# Substitutions in a minibinder against immunity protein Imm1

The target is immunity protein Imm1 from Streptosporangiales.

Target sequence, possibly a single domain: MTADKVLGDAIRAVQRDMEATGLPGRLGFAVPDWDDLGYLRVEYQGQYSGSGLRGEEKHEPVTALVLIADLAQEVIAEQEWRTWPTCPEHSLGLHPKRVDQAALWMCEGAGGHPVAAIGELA

Starting binder sequence: NNLSLTDRADLAILIALVEQGVEAGDPDAALQAAGQTVERRGKSSQEYAELDEALANYKTDDPNVAYLLKQLRAIVRKGQRKAKKEEEARAAQQ

Structure prediction before any mutation:
Amino acid sequence: MTADKVLGDAIRAVQRDMEATGLPGRLGFAVPDWDDLGYLRVEYQGQYSGSGLRGEEKHEPVTALVLIADLAQEVIAEQEWRTWPTCPEHSLGLHPKRVDQAALWMCEGAGGHPVAAIGELA
Amino acid sequence: NNLSLTDRADLAILIALVEQGVEAGDPDAALQAAGQTVERRGKSSQEYAELDEALANYKTDDPNVAYLLKQLRAIVRKGQRKAKKEEEARAAQQ
């Protein structure tokens, strides 16, 4: 699977979760003019993730999902000063994690539990 | 490390806001208050970098506190980038 397809599938999955949970706006990829190293970053409403994408993460779908979800959370927090997504039961932020062969939104409240696969929030 | 007395007070406030936000189940209120604290201080790029390092070094057993601190660090690093850009603009004007 090409890096473009892996990254595209991952950002679309996180975008679906934004839409399902009512978070406005669109995610994208961009290289900001101020970044001397030229790393591709997640972009949201004119802001860029503080971390860039590196080569190895682009080739594995589960790793890409976790990374893109994490970068989206970073730029949303920078732009909106809010935690997204949150656990519907505990109201705490969800943690993107690899669990075996899946990328999940994990809640760390009350002993920890999965909420949904990334891209499958209701 | 090289935090001033004022910056040590800000660090303590930011940590308290994060811990209270997790305890109350209201992380958004915590990030709003923390962001306002960070944005209104007018710190230099170096002061933001030192604050970010201090936040990175804060130890906690609670994964929800650790995660909310990570989000706060994103806000601090945005402040650092903004301050650096303003400093460079002033230097270029000279």
């Amino acid at each position: 699977m090409t890096a473009d397809k892996v990254l595209g599938d991952a950002i679309r999955a996180v975008q679906r979760d934004m839409e399902a949970t009512g978070l406005p706006g669109r995610l994208g990829f961009a290289v900001p003019d101020w970044d001397d190293l030229g790393y591709l970053r997640v972009e949201y409403q004119g802001q860029y993730s503080g971390s860039g994408l590196r080569g190895e993460e682009k080739h594995e779908p589960v790793t890409a999902l976790v990374l893109i979800a994490d970068l989206a959370q970073e730029v949303i927090a920078e732009q909106e000063w809010r935690t997204w997504p949150t656990c519907p039961e505990h109201s705490l932020g969800l943690h993107p994690k690899r669990v075996d062969q899946a990328a999940l939104w994990m809640c760390e409240g009350a002993g920890g539990h999965p909420v949904a696969a990334i891209g499958e929030l209701a | 490390n090289n935090l001033s007395l004022t910056d040590r007070a800000d660090l303590a406030i930011l940590i308290a806001l994060v811990e209270q936000g997790v305890e109350a189940g209201d992380p958004d209120a915590a990030l709003q208050a923390a962001g306002q604290t960070v944005e209104r201080r007018g710190k230099s790029s170096q002061e933001y970098a030192e604050l970010d390092e201090a936040l990175a070094n804060y130890k906690t057993d609670d994964p929800n506190v650790a995660y909310l601190l990570k989000q706060l660090r994103a806000i601090v690093r945005k402040g650092q980038r903004k301050a650096k850009k303003e400093e460079e603009a002033r230097a270029a004007q000279q």

All structures and outcomes here are computed rather than measured, and real binding may differ.

Trial 1. Q71M replaces a glutamine in the binder's fourth helix that rests against target Ala77 and Thr83 and hydrogen-bonds to the latter. If it is introduced, the predicted verdict for binding is improvement, and it is carried forward. Met71 lies against target Gln73, Glu74 and Ala77. Binder Asp28 gains a hydrogen bond to target Thr83, while binder Lys78 loses one to the backbone of target Glu78. A flexible, nonpolar side chain probably suits the alanine and the carbon stems of its polar neighbors.

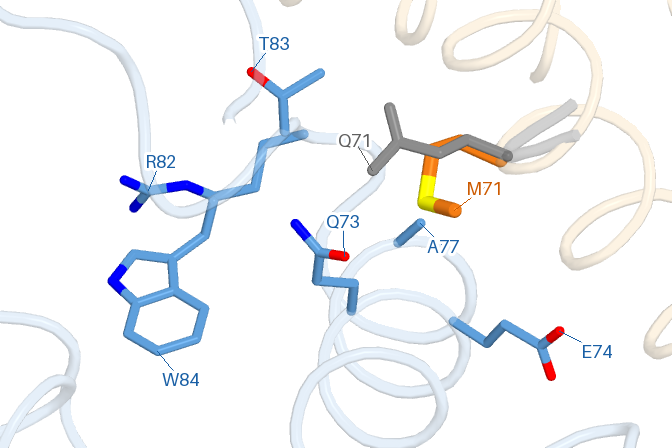
Q71M is shown near target Gln73, Glu74, Ala77 and Thr83, with the old side chain gray, the new one orange and target residues blue. In every panel, a dashed line is a polar contact in that particular model; a bond that most other predictions lack is treated as absent in the text.

Trial 2. A74I enlarges a fourth-helix alanine that touches target Glu74. In this variant, the modelled interaction is weakened, so alanine stays. Ile74 reaches both Glu74 and Glu78 of the target, but binder Met71 loses contact with target Gln73. The branched side chain may keep the helix from settling as closely.

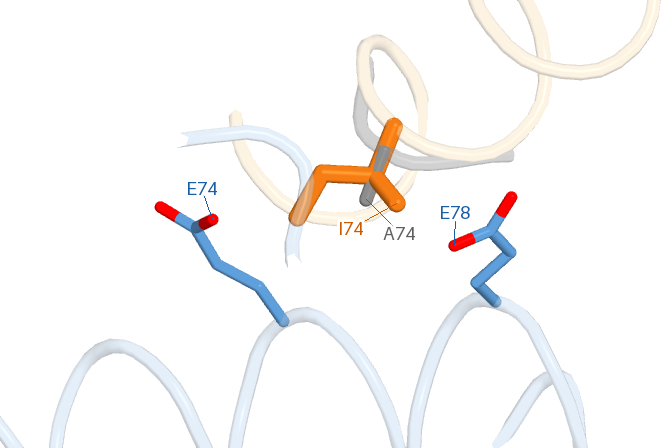
A74I is shown beside target Glu74 and Glu78.

Trial 3. A56K puts a lysine in the binder's third helix, where alanine has no steady contact with the target. I'd call it neutral for predicted binding, and it is not kept. Lys56 finds no lasting partner either, so its charge is probably too remote to matter.

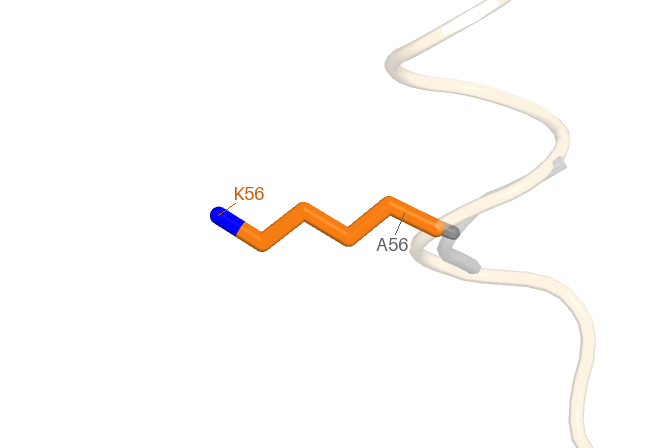
A56K is shown with no target residue close enough to draw.

Trial 4. E39L replaces a second-helix glutamate that leans on target Trp81. Applied to the best design so far, it is computed to be binding-neutral, and glutamate stays. Leu39 touches the same tryptophan, and binder Gln36 joins it. The carbon portion of glutamate may already supply what this contact needs.

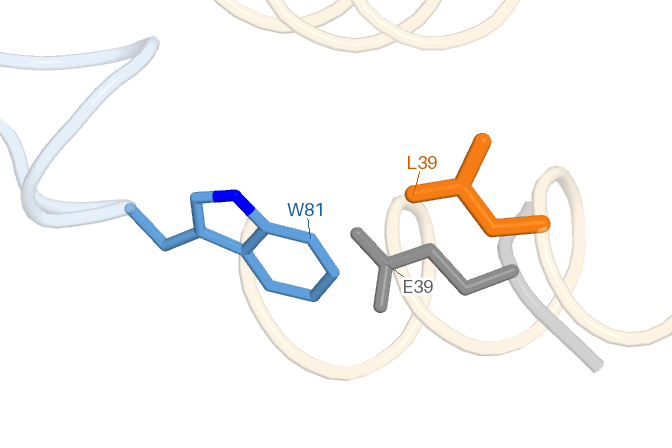
E39L is shown beside target Trp81.

Trial 5. K70R changes a fourth-helix lysine that forms a salt bridge with target Asp70. With arginine introduced, the expected verdict is essentially no change, and lysine remains. Arg70 pairs with both Asp70 and Glu74 of the target. The extra salt bridge may add little because pairing charges also costs them favorable contact with water.

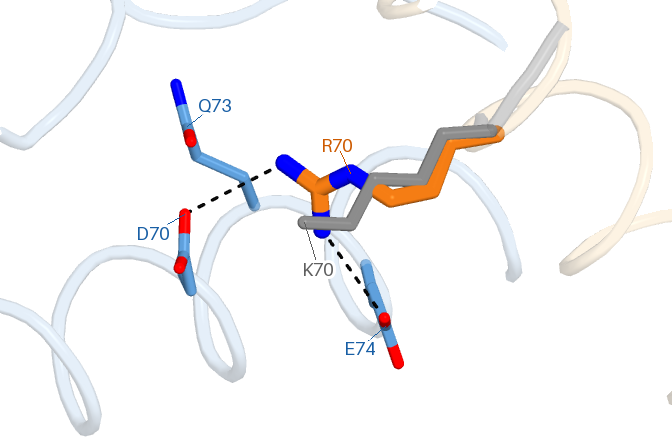
K70R is shown with target Asp70, Gln73 and Glu74.

Trial 6. L31W puts tryptophan in place of a second-helix leucine lying against target Trp81 and Arg82. In this variant, the predicted interaction is weakened, and leucine is retained. Trp31 keeps those partners and adds target Ala77 and Thr83. However, binder Pro27 loses its packing against target Thr83, as does binder Tyr67 against target Gln73. The large ring seems to gain contacts at its neighbors' expense.

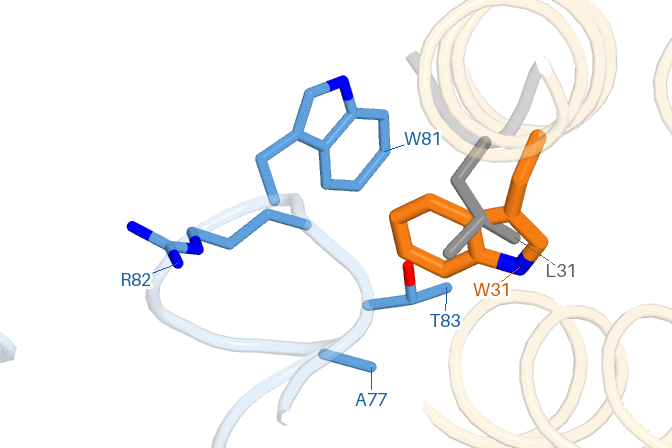
L31W is shown among target Ala77, Trp81, Arg82 and Thr83.

Trial 7. I75V shortens a fourth-helix isoleucine that contacts target Trp81. I'd call it a loser for predicted binding, so isoleucine stays. Val75 still touches the tryptophan, and the contacts alone do not explain the loss. With one carbon fewer, valine may fill the space beside the ring less completely.

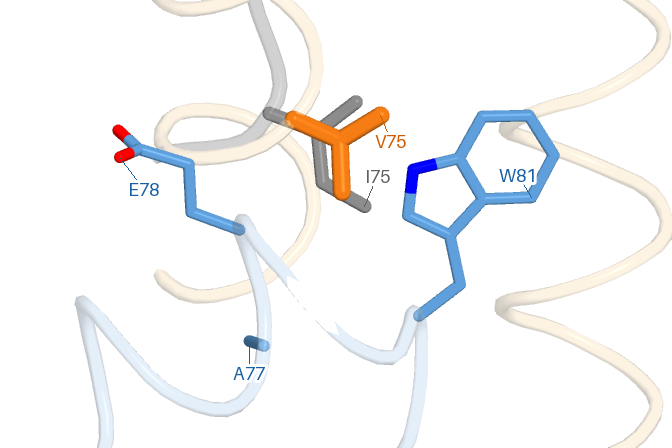
I75V is shown with target Ala77, Glu78 and Trp81.

Trial 8. Y67W replaces a fourth-helix tyrosine that lies across target Gln73, Thr83, Gly93 and His95 and hydrogen-bonds to that glutamine. Applied to the best design so far, it favors binding in the prediction and is kept alongside Q71M. Trp67 covers the same residues without the hydrogen bond. Its broader ring probably covers this patch well enough to outweigh the lost bond.

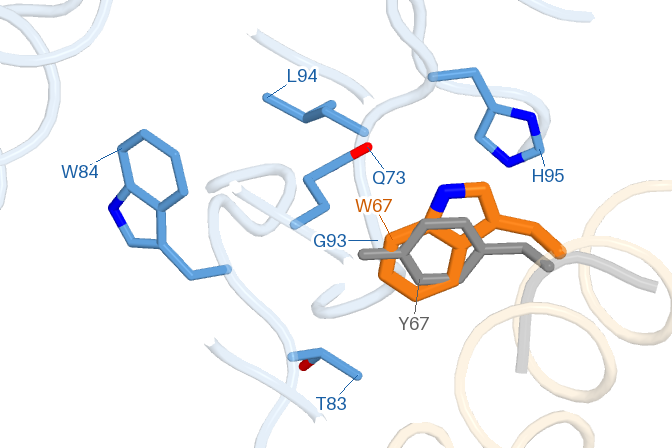
Y67W is shown near target Gln73, Thr83, Gly93 and His95.

Trial 9. S4T alters a loop serine near the binder's N terminus that makes no persistent target contact. If it is introduced, the computed verdict is no appreciable change, and serine stays. Thr4 also remains off the interface, presumably leaving its extra methyl group nothing to contribute.

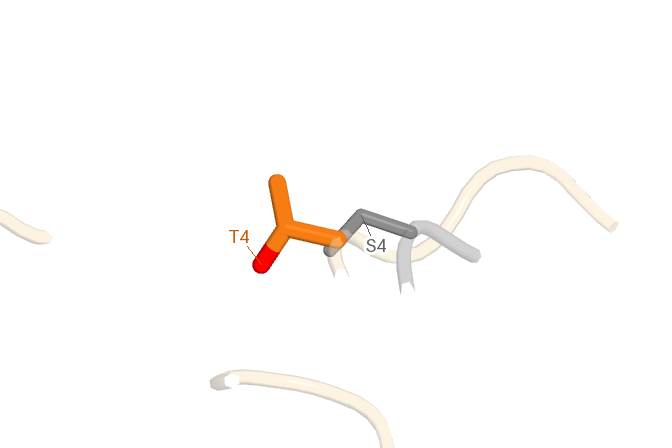
S4T is shown with no target residue within drawing range.

Trial 10. L68I changes a fourth-helix leucine that only grazes target Thr83. In this variant, the modelled interaction is weakened, and the substitution is dropped. Ile68 grazes the same residue, so the contacts offer no clear explanation. Isoleucine branches closer to the backbone, which may suit the helix or the binder's internal packing less well.

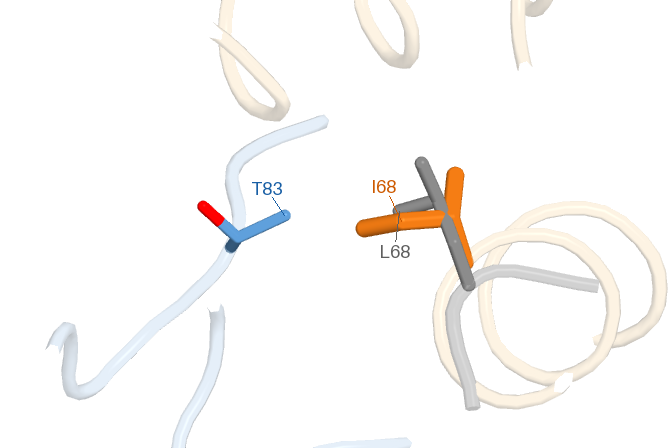
L68I is shown beside target Thr83.

Trial 11. A34G removes the methyl group of a second-helix alanine with no stable target contact. I'd call it a winner for predicted binding, and it joins Q71M and Y67W. Gly34 has no steady target partner either, but binder Ile75 now reaches target Ala77. The benefit is probably indirect, perhaps a small adjustment in how the binder's helices sit together.

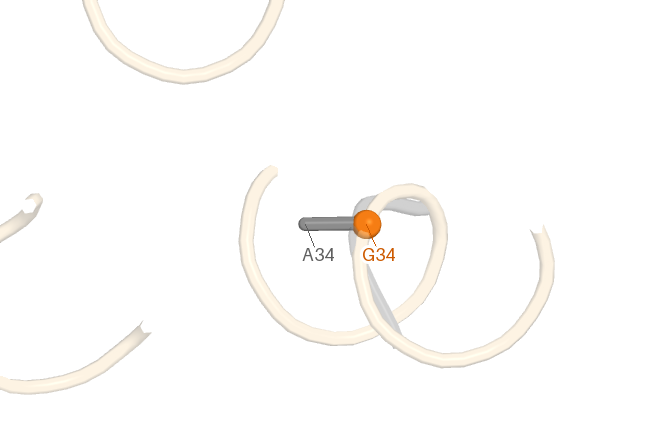
A34G is shown with no target residue near enough to include.

Trial 12. I75R brings a positive charge to the fourth-helix position where isoleucine touches target Ala77 and Trp81. Applied to the best design so far, it strongly disfavors predicted binding and is discarded. Arg75 still touches Trp81 and forms a salt bridge with target Glu78 and a hydrogen bond to its backbone, but it loses Ala77. Binder Gln32 also loses its packing against target Trp81 and its hydrogen bond to the backbone of target Glu80. Together with the valine result, this suggests a need for a close nonpolar fit that new polar bonds cannot replace.

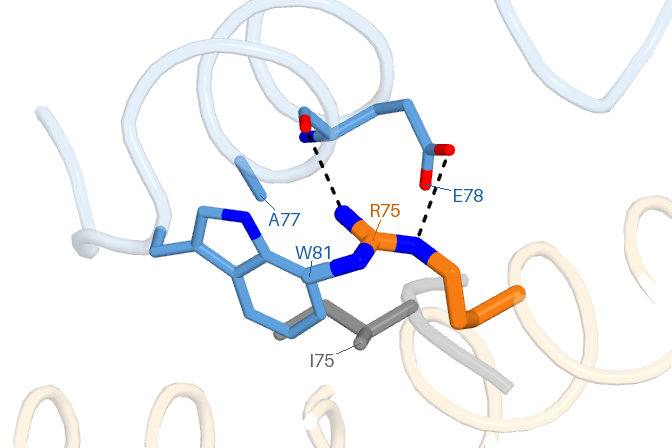
I75R is shown with target Ala77, Glu78 and Trp81.

Trial 13. A74F places an aromatic ring where the binder's alanine now touches target Glu74 and Glu78. If it is introduced, the predicted verdict is severe impairment, so alanine remains. Phe74 meets the same glutamates, while binder Ile75 loses target Ala77. As with isoleucine here, added bulk appears to disturb a neighbor's packing.

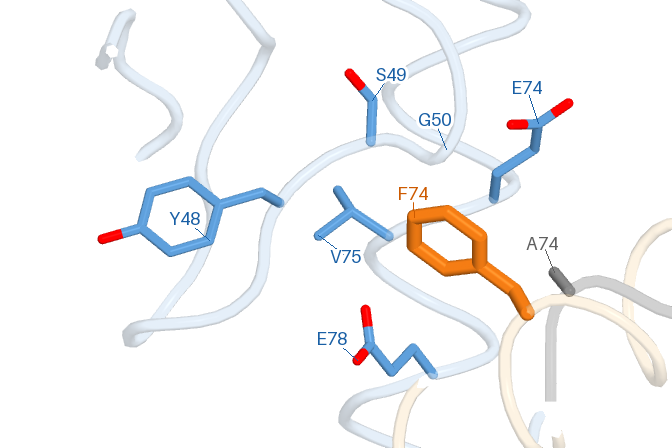
A74F is shown near target Tyr48, Glu74 and Glu78.

Trial 14. A74K replaces that same alanine, next to target Glu74 and Glu78, with a positively charged lysine. In this variant, the computed interaction is greatly weakened, and alanine again stays. Lys74 touches both glutamates and forms a salt bridge with Glu74, yet binder Ile75 again loses target Ala77. Branched, aromatic and charged replacements all fare worse, which points to size as the likely constraint.

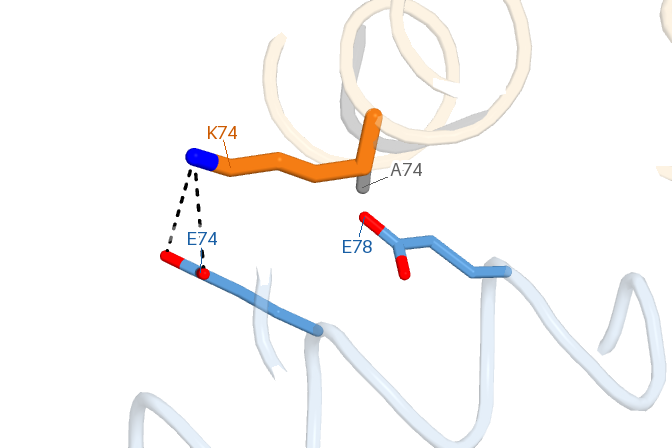
A74K is shown beside target Glu74 and Glu78.

Trial 15. L17Q puts a polar glutamine in the binder's first helix, where leucine has no lasting target contact. I'd call it neutral for expected binding, and leucine is kept. Gln17 stays off the interface too. Binder Ala74 loses its contact with target Glu78, apparently at little cost.

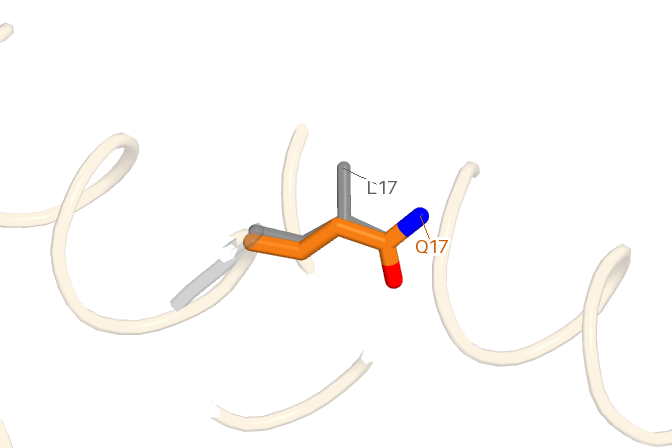
L17Q is shown with no target residue close enough to appear.

Trial 16. W67I replaces the fourth-helix tryptophan spanning target Gln73, Thr83, Gly93 and His95. Applied to the best design so far, it disfavors modelled binding, so tryptophan stays. Of those partners Ile67 retains only His95, and binder Ile75 loses target Ala77. Being nonpolar seems insufficient here without the reach of a broad ring.

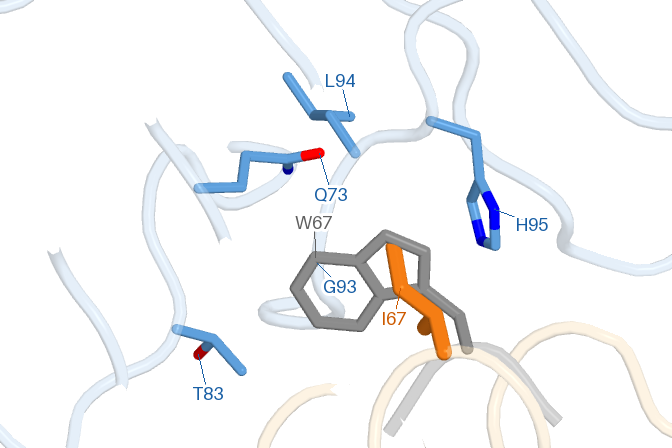
W67I is shown near target Gln73, Thr83, Gly93 and His95.

The best design overall carries A34G, Y67W and Q71M. It is predicted to bind far better than the starting design, and its interface is modelled with confidence.

Final binder sequence: NNLSLTDRADLAILIALVEQGVEAGDPDAALQAGGQTVERRGKSSQEYAELDEALANYKTDDPNVAWLLKMLRAIVRKGQRKAKKEEEARAAQQ

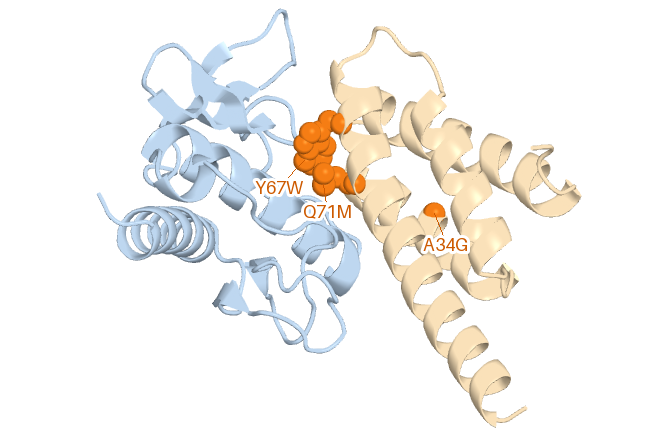
The whole final complex is shown with the target pale blue, the binder pale orange and the substitutions A34G, Y67W and Q71M as orange spheres.

The predictions favor a binder that meets Imm1 with its second and fourth helices. On the fourth, they favor a broad aromatic ring at position 67 over target Gln73, Thr83, Gly93 and His95, and a flexible, nonpolar methionine at 71 beside target Ala77. Position 74 does best with a small alanine, and 75 with isoleucine against target Ala77 and Trp81. Binder Lys70, Arg77 and Arg81 form salt bridges with target Asp70, Glu74 and Glu78, respectively, although no trial tests removing these charges.

On the second helix, binder Leu31, Gln32 and Glu39 gather around target Trp81, while binder Asp28 and Gln32 hydrogen-bond to the target's backbone. Glycine is favored over alanine at binder position 34, probably through an indirect effect.

The changes to avoid in the binder, according to the predictions, are extra bulk at 74, tryptophan at 31, valine or arginine at 75, and isoleucine at 67 or 68. Added salt bridges bring no predicted gain in these trials, and this surface appears to prefer side chains that fit without displacing their neighbors.